# Side-chain swaps in a nanobody against an Orbaceae phage integrase domain

The target is a phage integrase central domain-containing protein from Orbaceae, possibly a single domain of it.

Target sequence: MKQGIDPQVHKAELEQRKQYEIISTFKKVATDWFKVKSSKGLIEITLKGIWNSLELHIFPYIGNSSIFKIKAKDFTKVMEPLRANGKLETIKRLCQRINEIMFML

Starting nanobody (both chains are numbered sequentially): EVKLVESGGGLVQPGGSLRLSCAASGSTFSLVTMGWYRQTPGKQRDLVADIVLTFVTDYGDSVKGRFTISRDNTKNTVYLQMNSLKPEDTAVYYCYGLTRSGRRYWGQGTQVTVSS

Co-folded model of the target and the binder:
Amino acid sequence: MKQGIDPQVHKAELEQRKQYEIISTFKKVATDWFKVKSSKGLIEITLKGIWNSLELHIFPYIGNSSIFKIKAKDFTKVMEPLRANGKLETIKRLCQRINEIMFML
Amino acid sequence: EVKLVESGGGLVQPGGSLRLSCAASGSTFSLVTMGWYRQTPGKQRDLVADIVLTFVTDYGDSVKGRFTISRDNTKNTVYLQMNSLKPEDTAVYYCYGLTRSGRRYWGQGTQVTVSS
């Protein structure tokens, strides 16, 4: 028979995981991602452009949302204004950045 | 090569304020991120605050709202304004820098002590 984990230790681990999920907002993970991105040789104007695009199009809608609770429909909804204005290249670049950010997990 | 020199540490009463400075010299154009970690005996260094270029800041949860990081690229200096200090903020504070190519540099550290 496989021995189980002490119930009090298991409860503490579950609570710690829950707190990690609450504080891991999209913007927090994107900040960690941006620190890594900034150390890969990109010039300052490129880095500022990347961050400004996130601040303008993404963070107002999902920046404070738990990254573990964001669903595909949330990203689709965020992109609707850009799609309506024919900004397809902007959507492509944002999706690439979002995929990179989600990979940080 | 980059050299980082901290200043501004010291002894302060709870509720007080300090301002740390870290001056960078050498190949400073390559520095993209500057910031502060702190360490108490027996623990790992914990992020206090950092800033990418001049506009993306990050803070440790325990200092958010009380500490403010800023950077003056004309002086190659990063500052940490520490307000509402608590005994729990007592630590050695290390400046660090990260280059565009990913190389990390550390200062020698400055002691901050918050005690009555």

All structures and changes in binding here are computed, not measured.

## 1. V32→T/S101→Y

Following V32→T/S101→Y, predicted binding to the target is enhanced. In CDR1, V32 rests against target S38, whereas the similarly shaped threonine has a hydroxyl and hydrogen-bonds to that residue's backbone. In CDR3, S101 only grazes target S39, while the larger tyrosine lies against target G41, where the absence of a side chain leaves backbone accessible to a ring. Either swap could supply the gain. This variant becomes the running best.

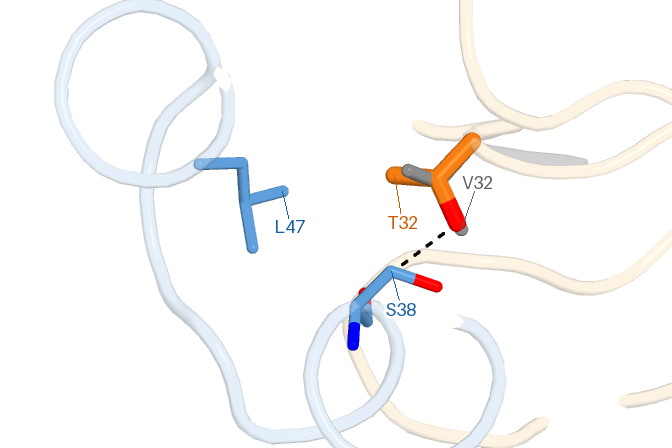
V32→T near target S38 and L47, with the old side chain gray, the new one orange and target residues blue. Throughout, dashed lines are the polar contacts of just the one model drawn; some don't hold up in repeat predictions, and the text doesn't count them.

## 2. D50→N/Y101→L

If the running best is edited by D50→N/Y101→L, it is expected to bind about as strongly. Neutral asparagine in CDR2 gives up the salt bridge from D50 to target K35 and only brushes target Q16. Leucine loses the tyrosine's contact with target G41 and finds no lasting partner. The nanobody adopts a different pose, so the tie does not show that the old contacts are dispensable. Neither swap is kept.

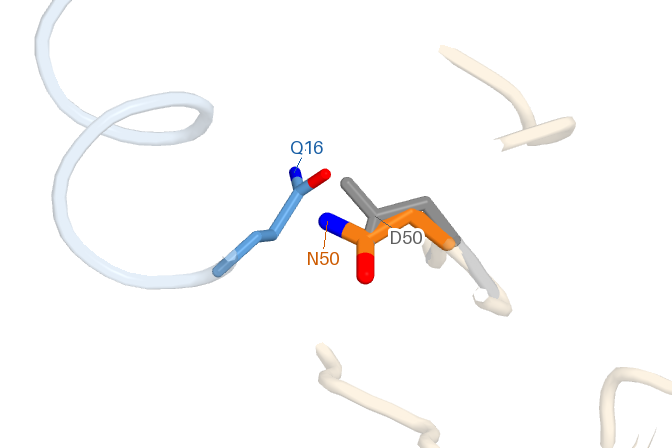
D50→N near target Q16, with the old binder laid onto the new pose.

## 3. T32→V/Y101→G

Modelled engagement of the target by the T32→V/Y101→G variant wanes. Valine still touches target S38 but cannot make threonine's hydrogen bond, and glycine trades the ring contact with target G41 for a faint one with S39. This fits variant 1, again without separating the positions. T32 and Y101 stay.

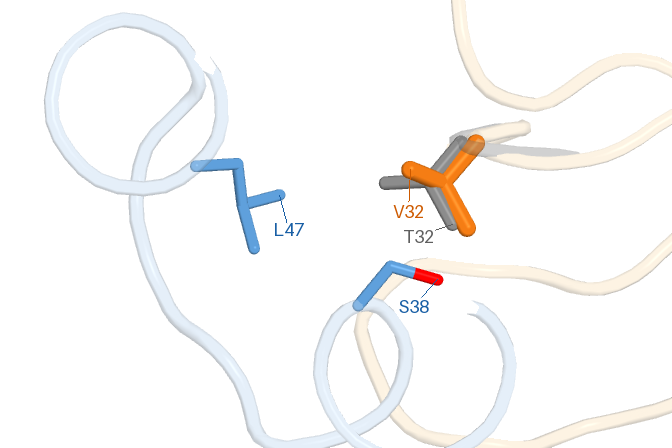
T32→V beside target S38 and L47.

## 4. D50→E/D58→L

Following D50→E/D58→L, predicted binding is sharply reduced. E50 retains the salt bridge to target K35. Further along CDR2, D58 bridges target K28 and K35 and touches T31, but uncharged leucine merely leans on K28.

The pose shifts. Binder L53 moves from target E44 to F34, binder F55 picks up E44, and binder R100 loses its backbone hydrogen bonds to target K40 and G41. Lost charge pairing plausibly unsettles the whole interface, though the longer E50 may contribute. The variant is dropped.

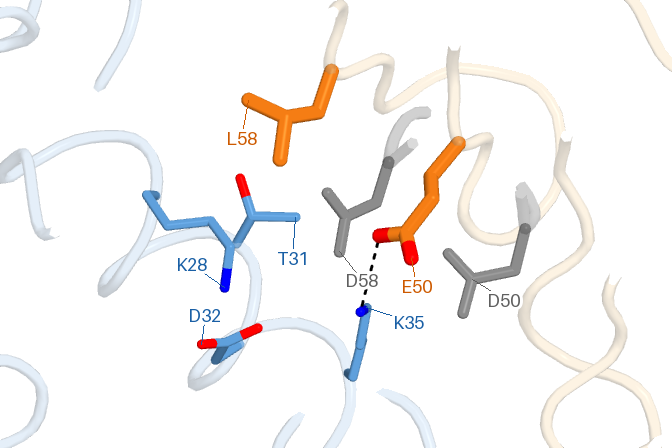
D58→L and D50→E among target K28, T31, D32 and K35.

## 5. R100→K

If the nanobody is edited by R100→K, it should bind about as strongly, according to the prediction. Both residues sit against target G41 and form backbone-to-backbone hydrogen bonds with the target loop at K40 and G41. Those bonds need no guanidinium group, which may be why another long, positive side chain serves equally well. The running best keeps R100.

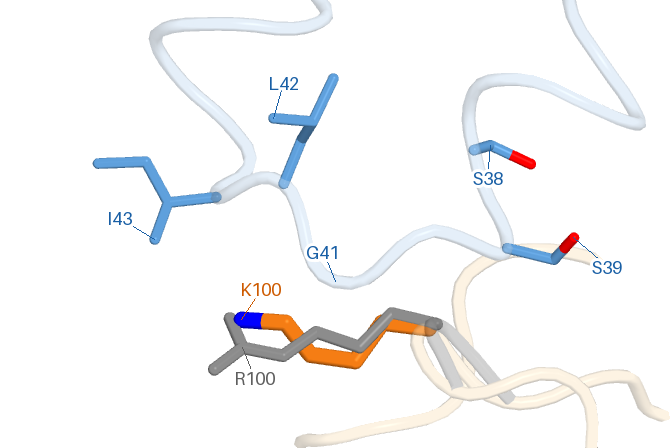
R100→K beside target S38, S39, G41, L42 and I43.

## 6. L53→I/T99→R

Predicted engagement by the L53→I/T99→R variant falls steeply. In the running best, CDR2 residue L53 lies against target E44 and L47, and CDR3 residue T99 skims target S38 and S39. Isoleucine branches closer to the backbone, and arginine adds bulk and charge near a lysine-rich surface. Either might interfere, but no reliable pose emerges to show how. Both swaps are discarded.

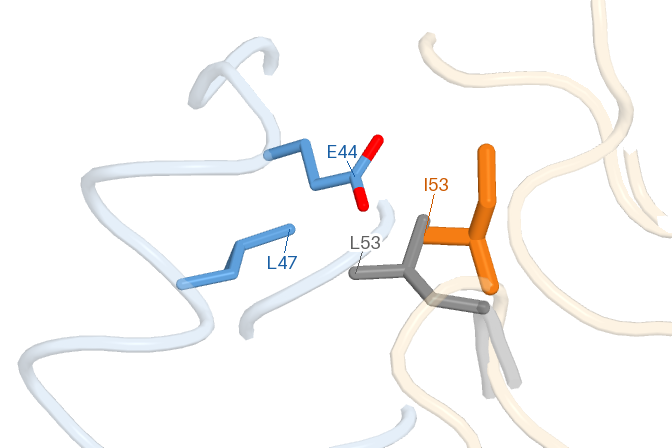
L53→I near target E44 and L47, with the variant laid onto the earlier pose.

## 7. D50→R/G102→T

Following D50→R/G102→T, computed binding is greatly reduced. Arginine puts a positive charge where D50 pairs with target K35, making repulsion a reasonable suspect. Threonine also adds a branched side chain at CDR3 position 102, where glycine just reaches target S39. The variant cannot be placed with confidence, so the cause stays open and the running best stands.

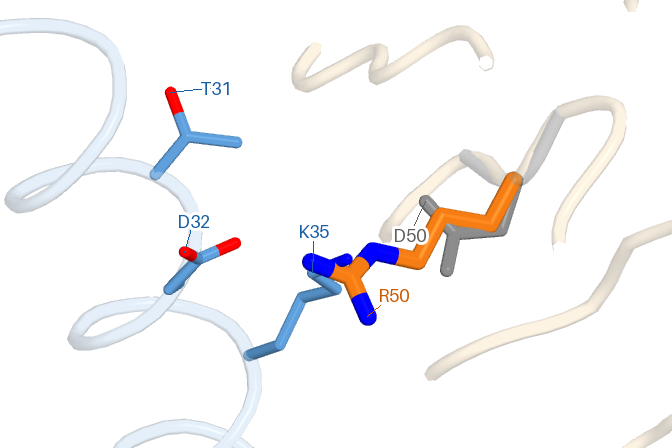
D50→R near target T31, D32 and K35, with the variant overlaid on the earlier pose.

## 8. L53→Y/L98→F

If the running best is edited by L53→Y/L98→F, it is predicted to bind about as well. Y53 keeps leucine's contact with target E44 but not with L47, while F98 in CDR3 rests on target S39 as L98 does. Elsewhere, binder F55 picks up target L47, T32 adds a hydrogen bond to target S38, and D58 settles against target K35. Gains and losses may cancel. Neither swap is carried forward.

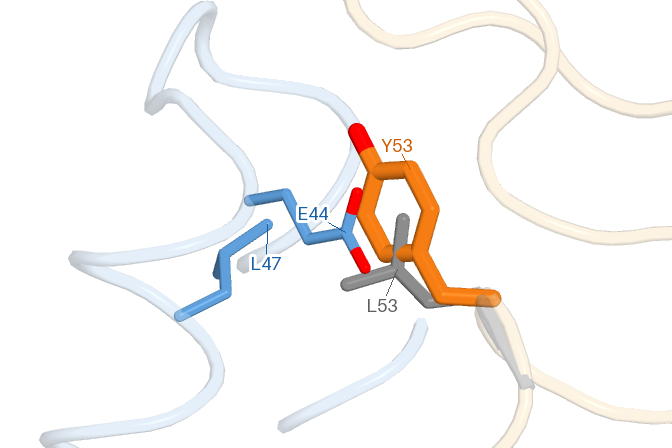
L53→Y beside target E44 and L47.

## 9. L53→N

Engagement by the L53→N variant weakens in the model. Asparagine touches target E44 and hydrogen-bonds to it, but loses target L47. The new bond, which must compete with water, apparently does not repay the loss of leucine's nonpolar contact. L53 stays.

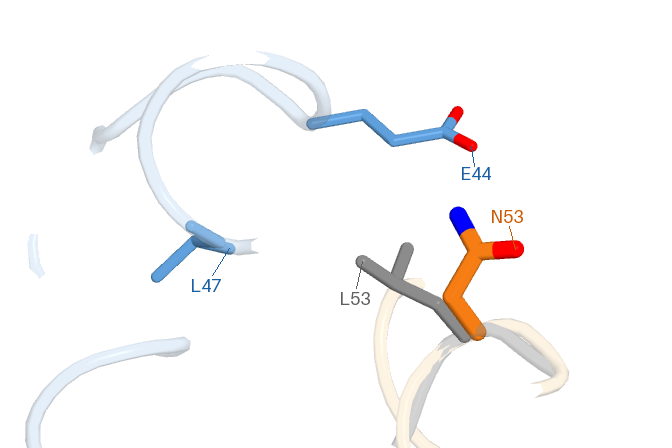
L53→N next to target E44 and L47.

## 10. D58→E

Following D58→E, predicted binding drops markedly. Glutamate preserves the salt bridges to target K28 and K35 and remains near the like-charged target D32. However, it loses the contact with target T31, and binder D50 no longer nestles against K35, although binder T32 gains a hydrogen bond to target S38.

These modest changes do not fully explain so large a loss. They suggest that aspartate's short reach matters as well as its charge. D58 is retained.

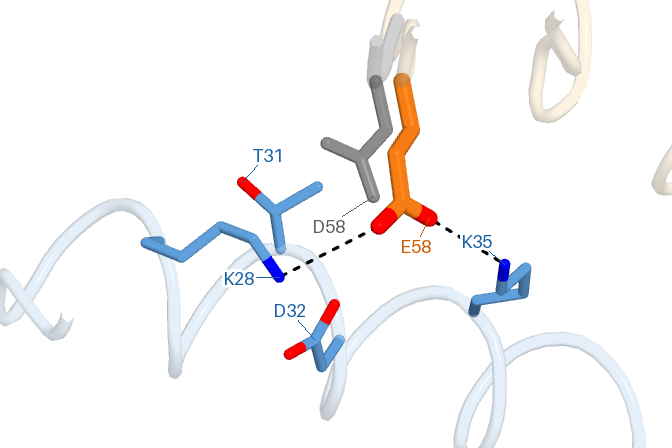
D58→E among target K28, T31, D32 and K35.

## 11. R100→V

If the nanobody is edited by R100→V, it is expected to bind less strongly. Valine keeps the backbone hydrogen bonds to target K40 and G41 and still touches G41, so the contacts do not explain the decline. Since lysine is tolerated, length or positive charge may help here, or valine's branching may strain the loop. The swap is dropped.

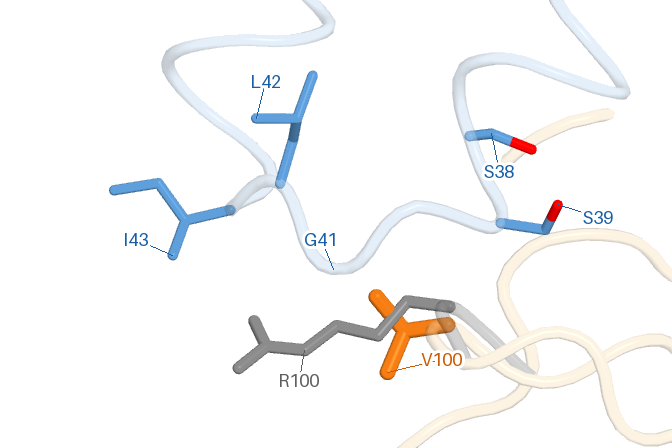
R100→V beside target S38, S39, G41, L42 and I43.

## 12. V52→W/V56→S/D58→Y/R100→Q

Computed engagement by the V52→W/V56→S/D58→Y/R100→Q variant declines severely. In the running best, the CDR2 valines both meet target F34, with V52 also touching K35 and V56 touching W51. Tryptophan could crowd this patch, and serine offers it little nonpolar surface. Tyrosine removes the charge that pairs with target K28 and K35, while glutamine neutralizes the position beside target G41. Without a dependable pose, no swap can be singled out, and none is kept.

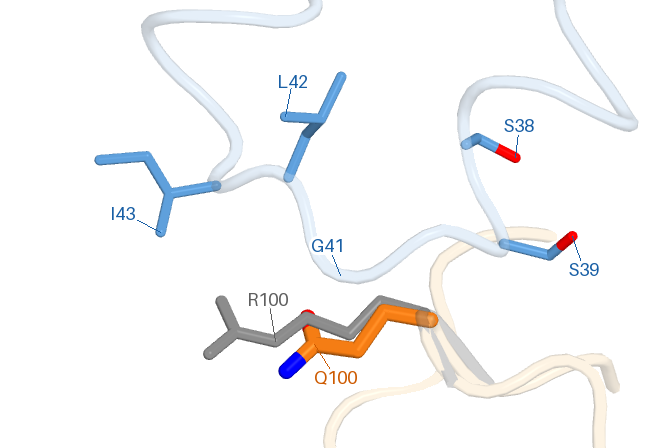
R100→Q near target S38, S39, G41, L42 and I43, with the variant laid onto the earlier pose.

## 13. T32→Q/T99→N/Y101→L/G102→Y

Following T32→Q/T99→N/Y101→L/G102→Y, modelled binding is reduced. Q32 preserves the hydrogen bond to the target S38 backbone. Two formerly marginal positions gain contacts: N99 makes a backbone hydrogen bond to target S39, and Y102 lies against target V36 and S39. Binder D58 also moves against target K28.

However, L101 loses target G41, binder R100 loses its backbone bonds to target K40 and G41, and D50 fits less closely against target K35. The new contacts seem a poor exchange for the hold on the target loop. The running best is unchanged.

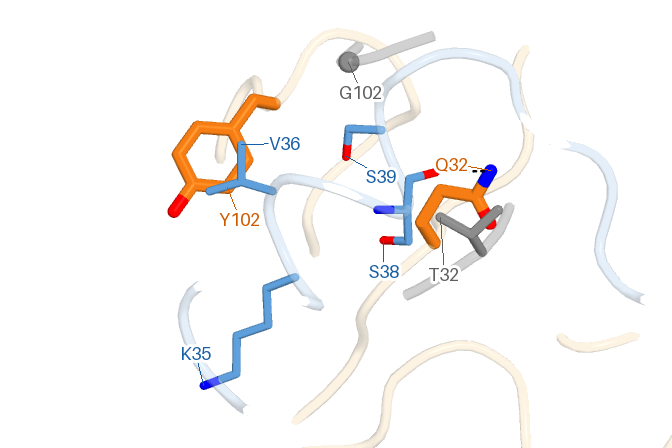
G102→Y and T32→Q near target K35, V36, S38 and S39.

## 14. L53→F

If the running best is edited by L53→F, it is predicted to bind more strongly. Phenylalanine touches the same target residues as leucine, E44 and L47. Its broader face probably covers the leucine and the glutamate's hydrocarbon stem more fully. Asparagine and tyrosine, both carrying polar groups, miss L47, although tyrosine appears only alongside another swap. This variant becomes the running best.

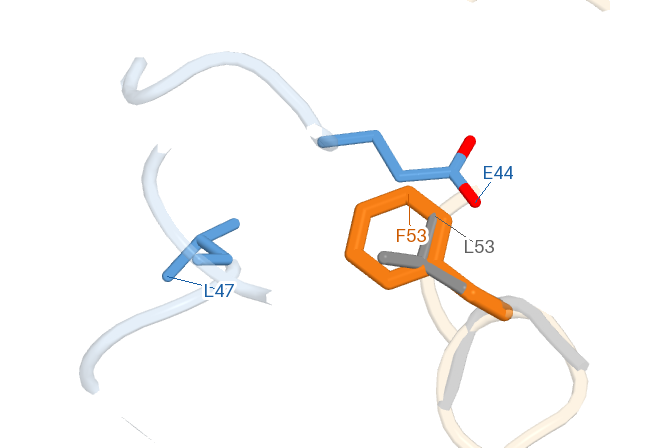
L53→F against target E44 and L47.

## 15. F53→L/Y101→S

Predicted engagement by the F53→L/Y101→S variant wanes. Leucine still reaches target E44 and L47 but undoes the gain just seen. Serine leaves target G41 and only brushes S39. The change at 53 could account for the decline alone, so the cost of losing tyrosine is uncertain. F53 and Y101 stay.

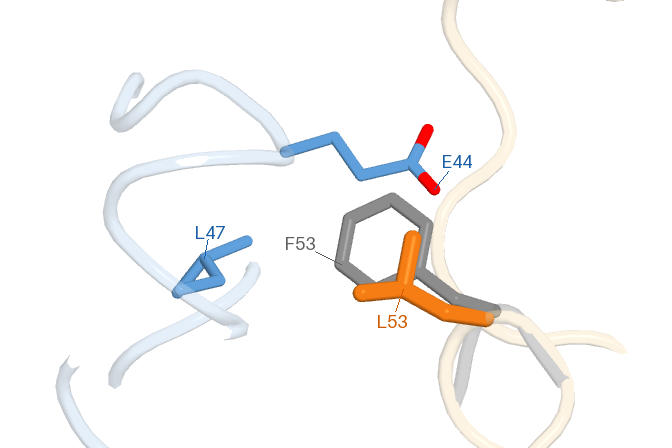
F53→L beside target E44 and L47.

## 16. F29→S/T33→I/T54→D/R100→K

Following F29→S/T33→I/T54→D/R100→K, predicted binding is enhanced. In CDR1, position 29 has no persistent target contact before or after, while I33 replaces threonine's faint touch on target S38 with packing against K35. In CDR2, the previously unengaged position 54 now puts a negative charge near target E44, an apparent liability. K100 keeps the backbone pairing with target K40 and G41, exchanging arginine's additional hydrogen bond to G41 for packing. Binder V52 loses target K35, and binder L98 loses target S39.

Isoleucine against the lysine's hydrocarbon stem is a plausible source of the gain, but no variant isolates it. All four swaps enter the running best.

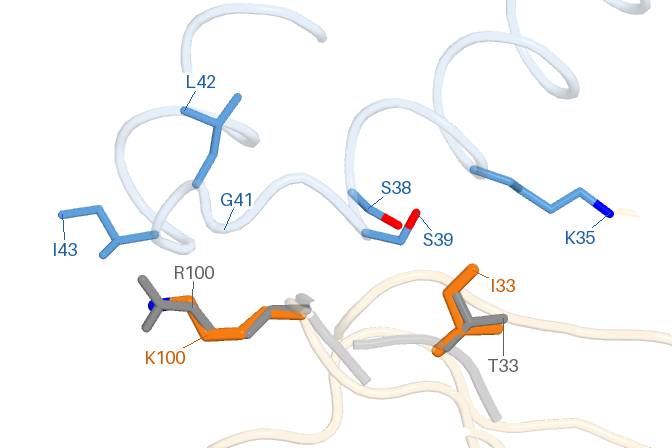
R100→K and T33→I near target K35, S38, S39, G41, L42 and I43.

## 17. G102→V

If this nanobody is edited by G102→V, it is expected to bind less strongly. Valine, like glycine, makes only glancing contact with target S39. Meanwhile, binder K100 loses its backbone bond to target K40, and Y101 comes off target G41. Glycine probably permits a CDR3 shape that positions these neighbors. G102 is kept.

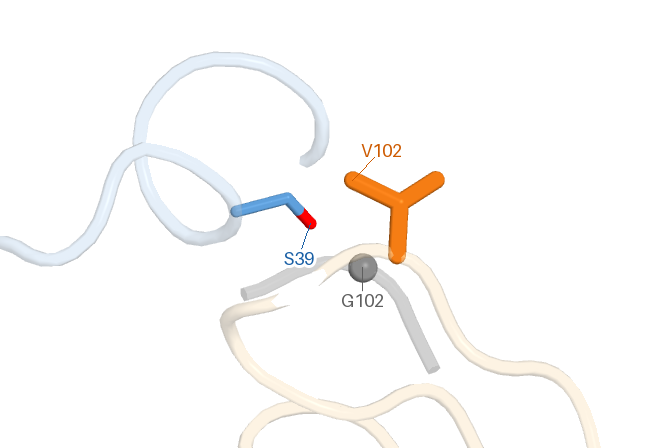
G102→V near target S39.

## 18. T57→A/G102→Y

Modelled engagement by the T57→A/G102→Y variant falls sharply. Alanine trims a CDR2 residue that only skims target T31, and tyrosine replaces the flexible glycine near target S39. No trustworthy pose is found. Trouble at 102 would fit variants 7, 13 and 17, but T57→A may also contribute. Neither swap is adopted.

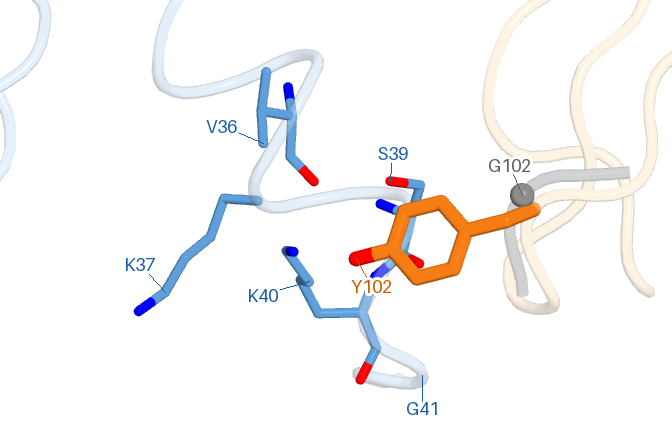
G102→Y near target V36, K37, S39, K40 and G41, with the variant overlaid on the earlier pose.

## 19. D54→E/F55→Y/T57→I/D58→G

Following D54→E/F55→Y/T57→I/D58→G, computed binding is heavily reduced. E54 lengthens the acid near target E44, and Y55 adds a hydroxyl to a ring that sits against target F34, K48 and W51. I57 enlarges a marginal residue near target T31, while G58 removes the carboxylate that bridges target K28 and K35. The sensitivity of position 58 makes it a likely contributor, but the pose is too uncertain to tell. The variant is discarded.

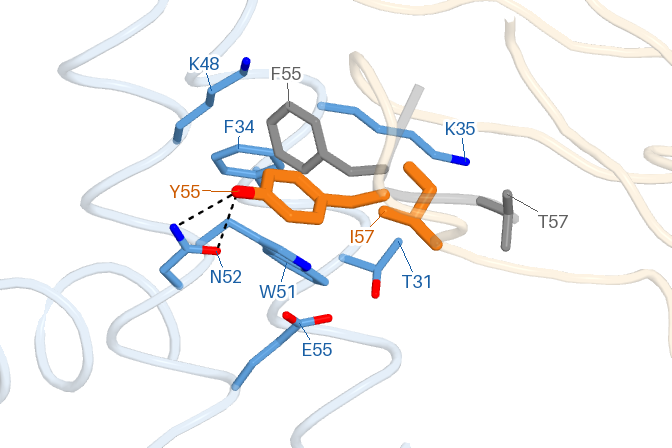
F55→Y and T57→I near target T31, F34, K35, K48, W51, N52 and E55.

## The resulting design

Variant 16 is the overall best, differing from the start by F29→S/V32→T/T33→I/L53→F/T54→D/R100→K/S101→Y. It is predicted to bind far more strongly than the starting nanobody, with a confidently modelled interface.

Final sequence: EVKLVESGGGLVQPGGSLRLSCAASGSTSSLTIMGWYRQTPGKQRDLVADIVFDFVTDYGDSVKGRFTISRDNTKNTVYLQMNSLKPEDTAVYYCYGLTKYGRRYWGQGTQVTVSS

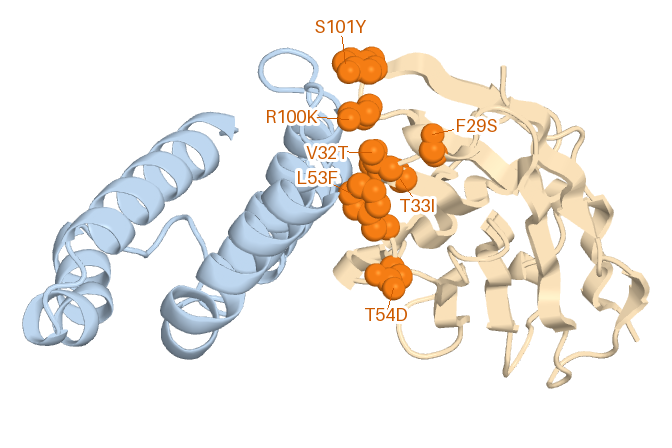
The final complex, with the target pale blue, the binder pale orange and side chains that differ from the start as orange spheres.

## What this target wants from a binder

At target K28 and K35, the predictions favor short acidic side chains. Binder D58 pairs with both, and even glutamate is a costly substitute. Binder D50 also pairs with K35, though its contribution is never isolated, and I33 lies against the same lysine.

On the neighboring helical surface, they favor nonpolar CDR2 residues. Binder V52, F55 and V56 cover target F34, with the latter two reaching W51, although none is varied alone. At binder position 53, facing target E44 and L47, phenylalanine outperforms leucine, which outperforms asparagine.

At the target's K40–G41 loop, they favor backbone pairing from a long, positive residue at binder position 100, followed by Y101 and a flexible G102. The support for Y101 comes only from combined swaps. The same holds for T32, whose bond to target S38 is not among the final design's main contacts, and for S29 and D54.

The predictions argue against changing D58, placing valine at 100, replacing G102, or trading nonpolar contact at 53 for a hydrogen bond. They also disfavor variants that gain new contacts while loosening CDR3's backbone hold on the target loop.